Engineer: The target is a UPF0033 domain-containing protein from Bacillota: MIEVDCLGEICPVPIIRIKENLKSMKSGDSIKVVTDHSCTQQSVMDFFKNKKFKVQCEEVINGVWEITVIKG

The starting binder is a nanobody, numbered sequentially along its chain: QVQLVESGGGLVQPRGSLRLSCAASGFTDSIYFISWYRQAPGKEREMVSTINMRSGELNYSDSVKGRFTISRDNAKNTVYLHMNSLKPEDTAVYYCNALLDDGNPWGQGTQVTVSS

Backbone model:
């Protein structure tokens, strides 16, 4: 699993970083993004839906989210 | 394809104001975000401001918050960066960038110079 630290970064930067990592990933591989911006959660979900990806999000502590994108 | 053309750069006095334009053409309905970045000589390119073209949500870097405003003209597929209270540290080439499903095109850049 690839992890990307996006604390302090605003959209669309986290999406761009996910896209760059997906180029080298195999089907079934996942990438986890850590963010402190709630708008990143919705933007990632919107960008990757219907593109053969699974997207999961969990608020792991107050104000910090982990977003997992799984390549289909 | 989407093409981006920046304009509005120039020489301005400290504490002055300037408005940059980013005109988008092509398949503009496919754009998720329009963002402004800047790059000063010898420095890495940094994000300045962004607009979510789907939701209208605006965001700013800490370095420009309260001084810069991003806006759009819905009818013209144009995004503006309104820069106020300019400082010599704002001197840079300003680039506009779009996020698409399959692509992340850049404009050519426009120079902003804030003289001391």
């Amino acid at each position: 699993m690839i992890e990307v630290d996006c604390l302090g970064e605003i959209c669309p930067v986290p999406i761009i970083r996910i896209k760059e990592n997906l180029k080298s990933m195999k089907s079934g591989d996942s990438i986890k993004v850590v963010t402190d911006h709630s708008c990143t959660q919705q933007s990632v979900m919107d960008f990757f839906k219907n593109k053969k990806f699974k997207v999961q999000c969990e608020e792991v502590i107050n104000g910090v989210w982990e977003i997992t994108v799984i390549k289909g | 394809q989407v093409q981006l053309v920046e304009s509005g750069g120039g020489l301005v006095q400290p504490r002055g104001s300037l408005r940059l334009s980013c005109a988008a053409s092509g398949f503009t309905d496919s754009i998720y975000f329009i963002s402004w970045y800047r790059q000063a000589p010898g420095k890495e390119r940094e994000m300045v401001s962004t607009i979510n073209m789907r939701s209208g949500e605006l965001n700013y870097s800490d370095s420009v918050k309260g001084r810069f405003t991003i806006s759009r003209d819905n009818a013209k597929n144009t995004v503006y960066l309104h820069m106020n209270s300019l400082k010599p540290e704002d001197t840079a080439v300003y680039y506009c960038n779009a996020l698409l499903d399959d692509g992340n095109p850049w404009g050519q850049g426009t120079q902003v110079t804030v003289s001391s």

Analyst: All structures and binding outcomes here are computed predictions, not measurements.

Engineer: Should Y32H, in the binder's CDR1, be considered a predicted gain-of-binding variant?

Analyst: No, predicted binding is neutral. Tyrosine rests against target F47 and hydrogen-bonds to target K51. Histidine keeps the F47 contact but loses the bond, which suggests that bond adds little. The starting design remains the best so far.

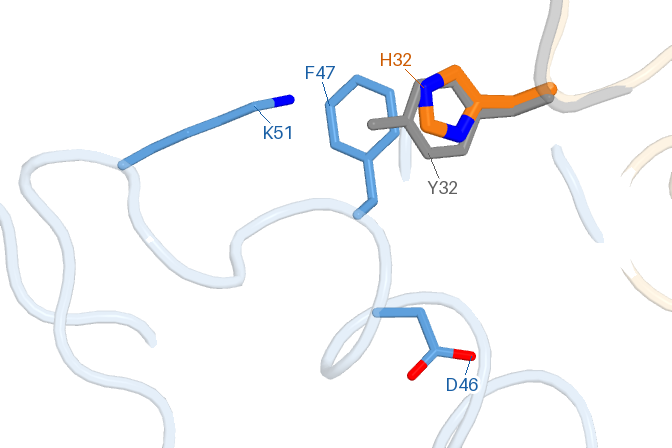
Y32H beside target D46, F47 and K51, with the old side chain gray, the new one orange and target residues blue. Here and below, any dashes link polar atoms that lie close in one sampled model; the text follows the consensus of the predictions, so the two can differ.

Engineer: In your view, is L99W in CDR3 a gain or a loss?

Analyst: A large predicted loss, so leucine stays. L99 sits against a hydrophobic patch formed by target P12, I15 and F47. The tryptophan variant cannot be placed reliably on the target, so its contacts are unknown, but the double ring may be too bulky for that spot.

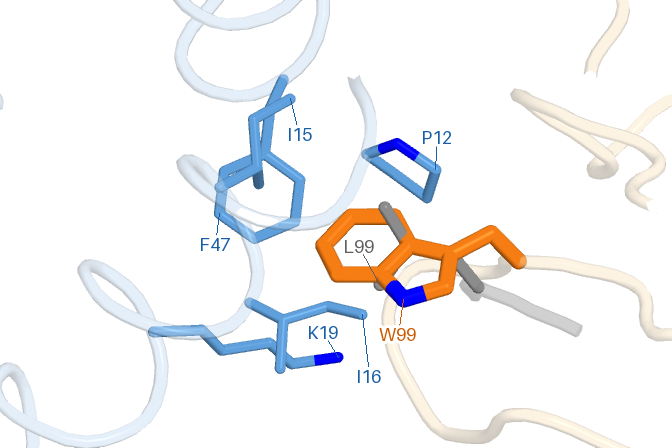
L99W with target P12, I15, I16, K19 and F47.

Engineer: True or false: the CDR3 variant D101F is predicted to bind less tightly than the best design so far.

Analyst: False; it is predicted to bind more tightly, and D101F is carried forward. Aspartate forms a salt bridge with target K51, whereas phenylalanine packs against target F47, F48 and K51. The backbone hydrogen bond to target K19 survives, and binder G103 adds another. Binder L99 also replaces N104 in touching target I16. Covering the aromatic patch seems worth more than the charge pair.

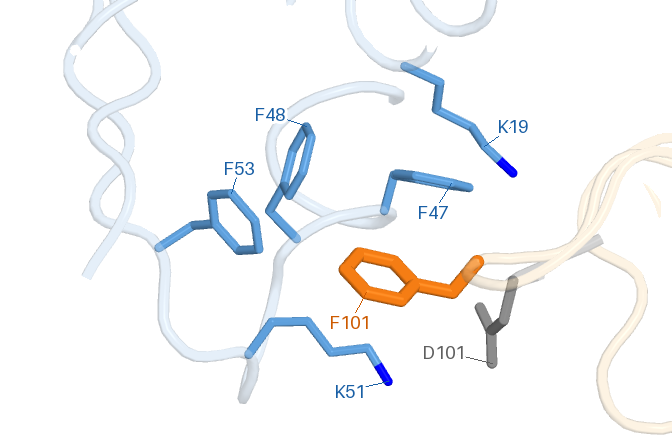
D101F with target K19, F47, F48, K51 and F53.

Engineer: Rate S30A in CDR1 as positive, negative or null for predicted affinity.

Analyst: Null, most likely. Neither serine nor alanine makes lasting contact with the target in the models, so removing the hydroxyl has little to disturb. S30 stays.

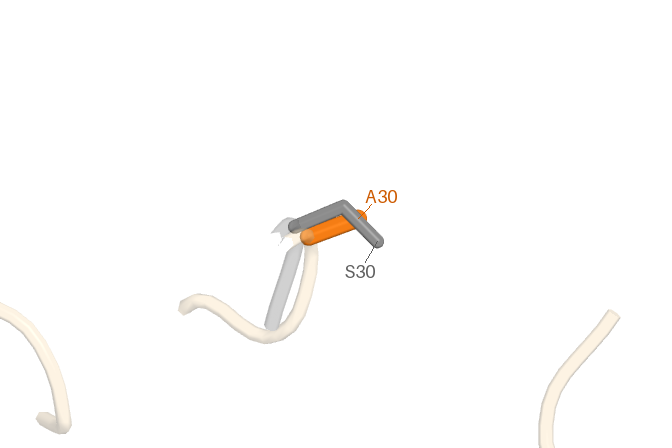
S30A, with no target residue close enough to be drawn.

Engineer: Imagine the best design so far with only F33L changed, in CDR1. How would its modelled affinity compare?

Analyst: Modelled affinity is far lower, and the swap is dropped. F33 lies against the target's loop residues C11 and P12 and its helical S43. The leucine variant has no dependable bound arrangement. Leucine is also hydrophobic, so the size or flat face of the ring probably matters.

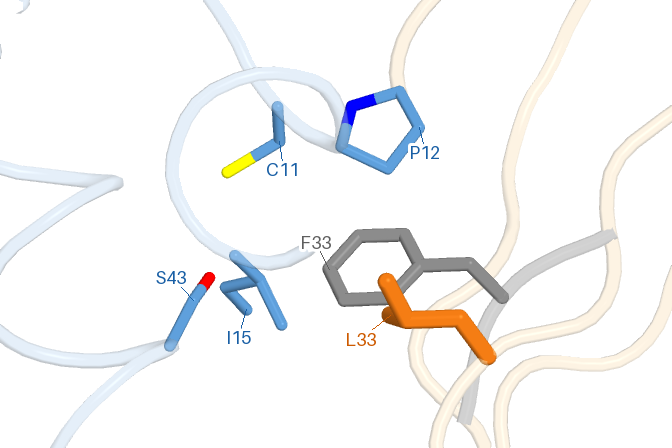
F33L with target C11, P12, I15 and S43.

Engineer: Should D102Y in CDR3 count as a predicted gain of binding?

Analyst: No, it is predicted to lose binding, so D102 stays. Aspartate and tyrosine both merely graze target K19, and the contacts don't explain the loss. A negative charge near that lysine might help at a distance.

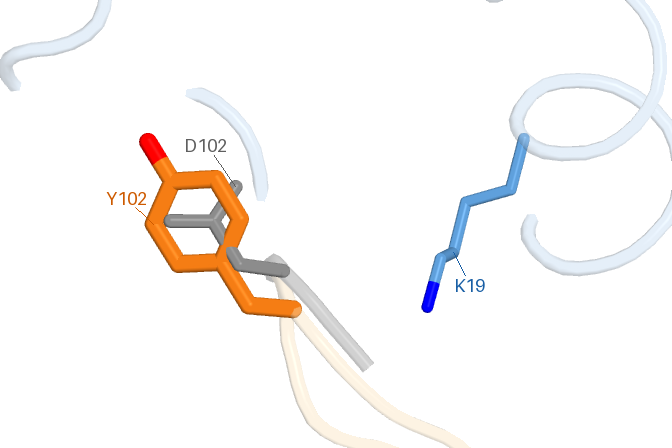
D102Y with target K19.

Engineer: Would you call F101H a gain or a loss?

Analyst: Seemingly a loss, going by the prediction. Histidine keeps the backbone bond to target K19 and still meets F47, but gives up phenylalanine's contacts with F48 and K51. Binder G103 also loses its bond to K19. A smaller, more polar ring appears to cover this patch less well, and F101 stays.

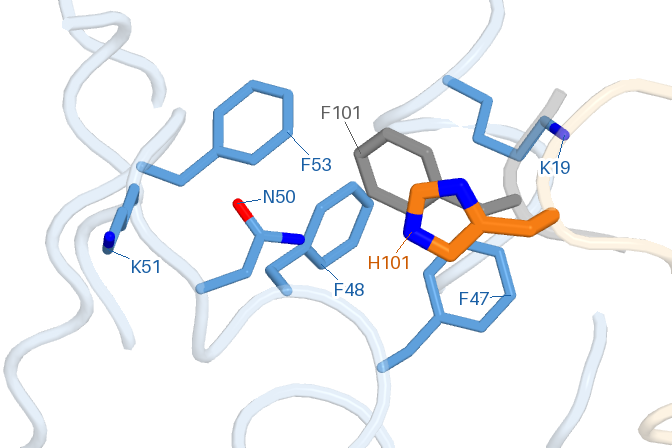
F101H with target K19, F47, F48, N50, K51 and F53.

Engineer: True or false: Y32F is expected to bind less tightly than the best design so far.

Analyst: False; expected binding is roughly equal. In this design Y32 touches target F47 without bonding to K51, and phenylalanine does the same. The hydroxyl looks dispensable, but removing it brings no advantage, so the swap is not kept.

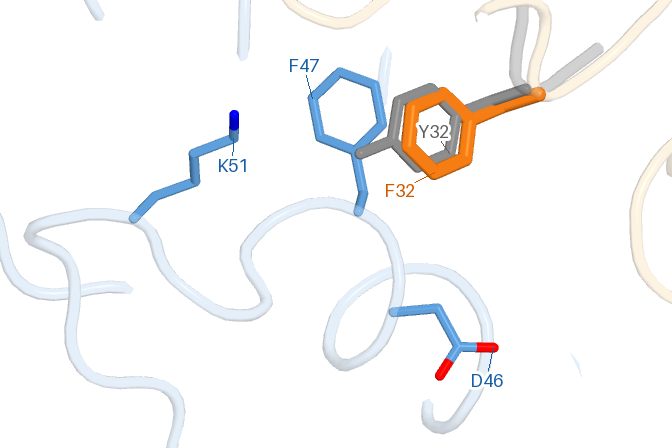
Y32F with target D46, F47 and K51.

Engineer: Is F33W positive, negative or null for computed affinity?

Analyst: Most likely positive, as computed, and it joins D101F. Tryptophan keeps the contacts with target C11 and P12, though not S43 in this model, while binder T50 gains a hydrogen bond to the backbone of C11. Aromatic faces stack well on proline, so the broader ring may seat the binder better on this loop.

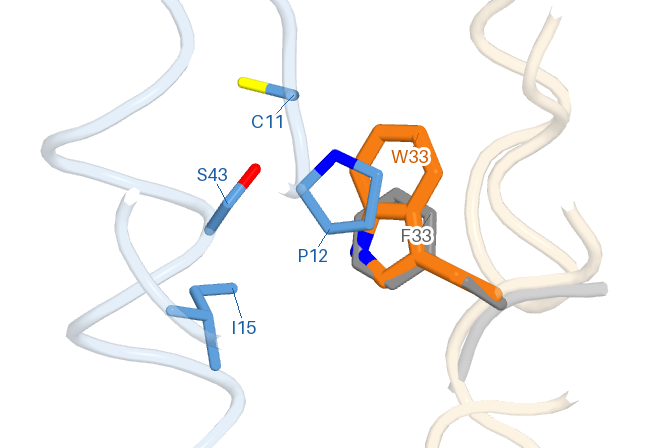
F33W with target C11, P12, I15 and S43.

Engineer: Suppose Y32H is the only change to the F33W/D101F design. How would predicted affinity compare?

Analyst: Predicted affinity is higher, and Y32H is carried forward. Both rings lean on target F47, and binder F101 loses its backbone bond to target K19, so the contacts offer no clear reason for the gain. The same swap is neutral in the starting design, which suggests its value depends on the residues around it.

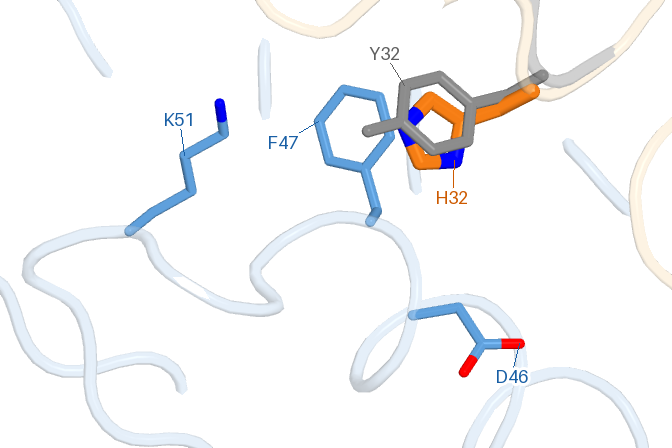
Y32H with target D46, F47 and K51.

Engineer: Should F101S be considered a predicted gain-of-binding variant?

Analyst: No, predicted binding falls steeply. In the best design so far, F101 nestles among target L22, F47, F48 and K51. Serine only brushes K19 and F47, presumably leaving that largely hydrophobic surface uncovered. F101 stays.

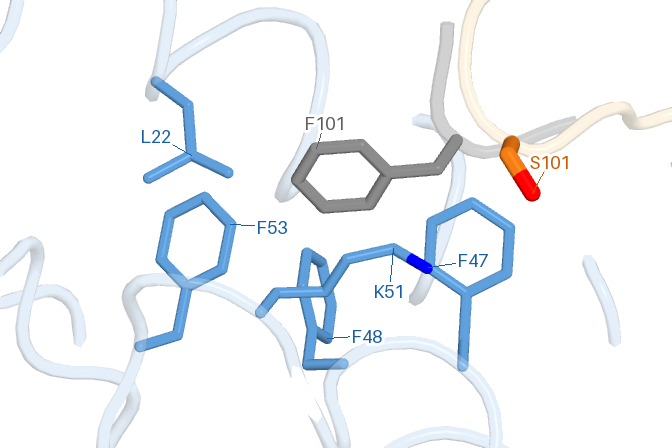
F101S with target L22, F47, F48, K51 and F53.

Engineer: Do you see W33R as a gain or a loss?

Analyst: A large predicted loss, so it is discarded. W33 now contacts target C11, P12 and S43, whereas the arginine variant yields no trustworthy placement. A flexible, charged side chain is probably a poor match for this uncharged surface.

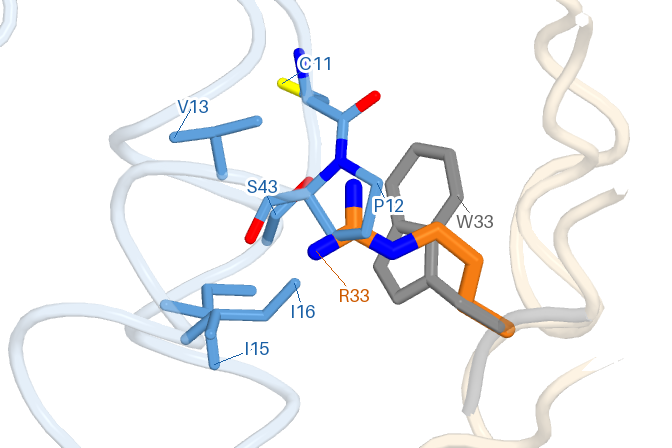
W33R, laid onto the earlier design's pose, with target C11, P12, V13, I15, I16 and S43.

Engineer: True or false: W33I is modelled to bind less tightly than the best design so far.

Analyst: True, modelled binding is far weaker, and W33 stays. Isoleucine reaches target P12 but not C11 or S43, and binder L99 loses its own contact with P12. Binder F101 regains its backbone bond to target K19 without making up the difference. Together with F33L, this points to a need for a broad aromatic ring beyond simple hydrophobicity.

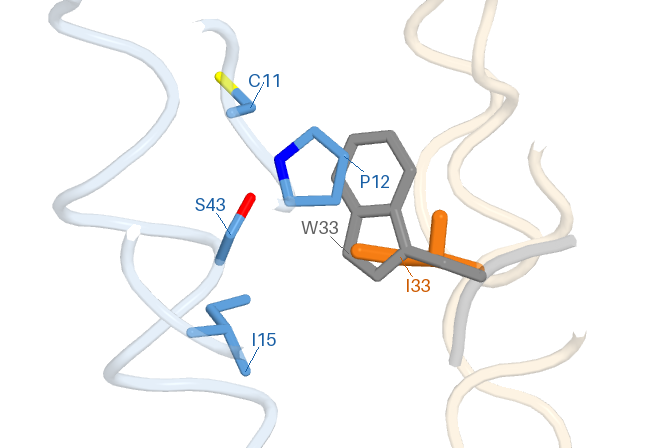
W33I with target C11, P12, I15 and S43.

Engineer: Rate S55F in CDR2 as positive, negative or null for predicted affinity.

Analyst: Positive, by the prediction, and it is carried forward. Serine has no consistent contact, while phenylalanine lies along the target helix at Q42, S43 and D46. Binder W33 also gains target F47, and binder E57 leaves target C39 to pack against and hydrogen-bond with T40. The gain plausibly comes from a wider interface, since even polar residues offer carbon atoms for a ring to rest on.

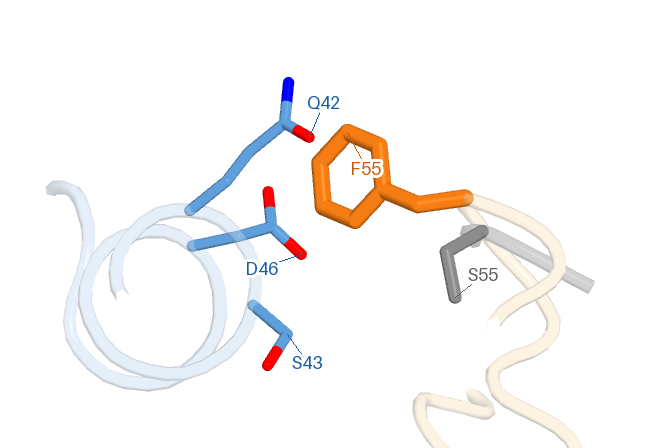
S55F with target Q42, S43 and D46.

Engineer: Imagine a version that differs from the best design so far only by F101N. How would it compare?

Analyst: Its expected affinity is far lower, so F101 stays. Asparagine makes a backbone hydrogen bond to target K19 and bonds to the backbone of target F47, but the packing against L22, F47, F48 and K51 disappears. Binder T50 gains packing on target C11, while binder W33 loses target F47, F55 loses target S43, and E57 loses its bond to target T40. New hydrogen bonds apparently cannot replace the ring's nonpolar contact.

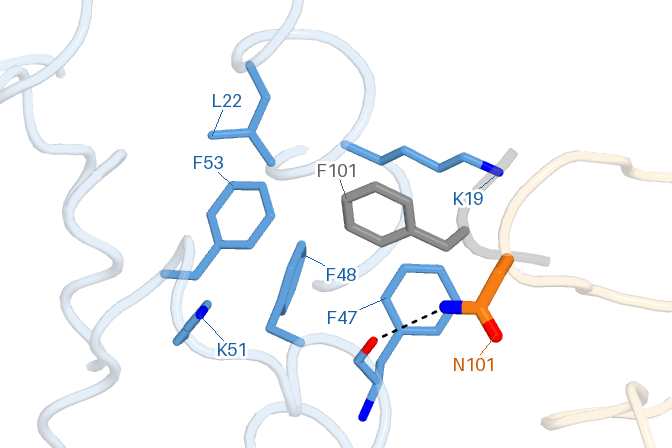
F101N with target K19, L22, F47, F48, K51 and F53.

Engineer: Should E57I in CDR2 count as a predicted gain of binding?

Analyst: No, predicted binding is neutral, and E57 stays. Glutamate hydrogen-bonds to target T40 and S43 and packs against T40, while isoleucine touches target C39 instead. Binder W33 loses target F47, and binder F55 loses target S43. The new packing may offset these losses, or the lost contacts may contribute little.

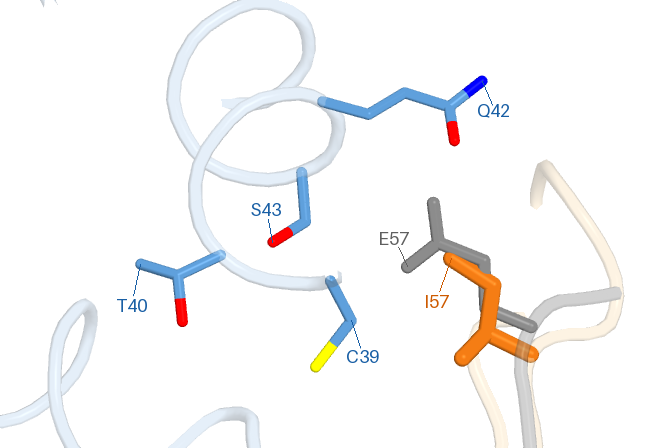
E57I with target C39, T40, Q42 and S43.

Engineer: Which design is best overall?

Analyst: Y32H/F33W/S55F/D101F, which has a confidently modelled interface and is predicted to bind far better than the start: QVQLVESGGGLVQPRGSLRLSCAASGFTDSIHWISWYRQAPGKEREMVSTINMRFGELNYSDSVKGRFTISRDNAKNTVYLHMNSLKPEDTAVYYCNALLFDGNPWGQGTQVTVSS

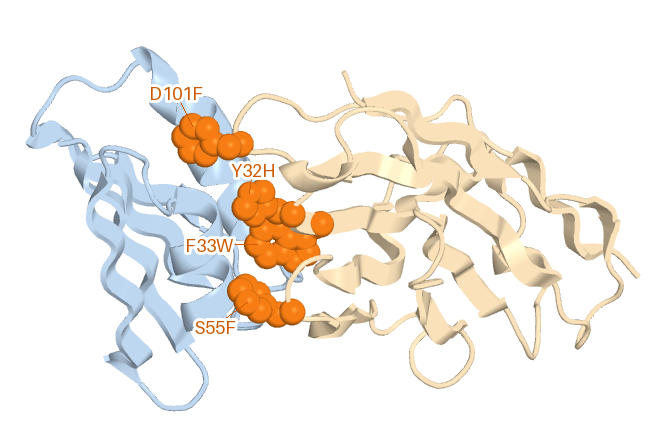
The whole final complex, with the target pale blue, the binder pale orange and the Y32H/F33W/S55F/D101F side chains as orange spheres.

Engineer: What does this target want from a binder?

Analyst: The predictions favor well-fitted aromatic and hydrophobic side chains over the target's C11–P12 loop and the helical surface around F47. Binder position 33 does best with a broad aromatic ring, tryptophan ahead of phenylalanine. Position 101 favors phenylalanine against target L22, F47, F48 and K51, and leucine at 99 suits target P12, I15, I16 and F47. Phenylalanine at 55 extends the interface along the helix. Histidine at 32 helps in the F33W/D101F setting, and in the final model it also hydrogen-bonds to target D46.

Around that core, binder M47 covers target I10, P12 and V13, binder R54 forms a salt bridge with target D46, and the CDR3 backbone bonds to target K19, though no variant isolates their worth. Binder positions 30 and 57 tolerate the swaps tried.

The predictions argue against aliphatic or charged residues at 33, smaller polar residues at 101 even when they add hydrogen bonds, tryptophan at 99, and tyrosine in place of D102.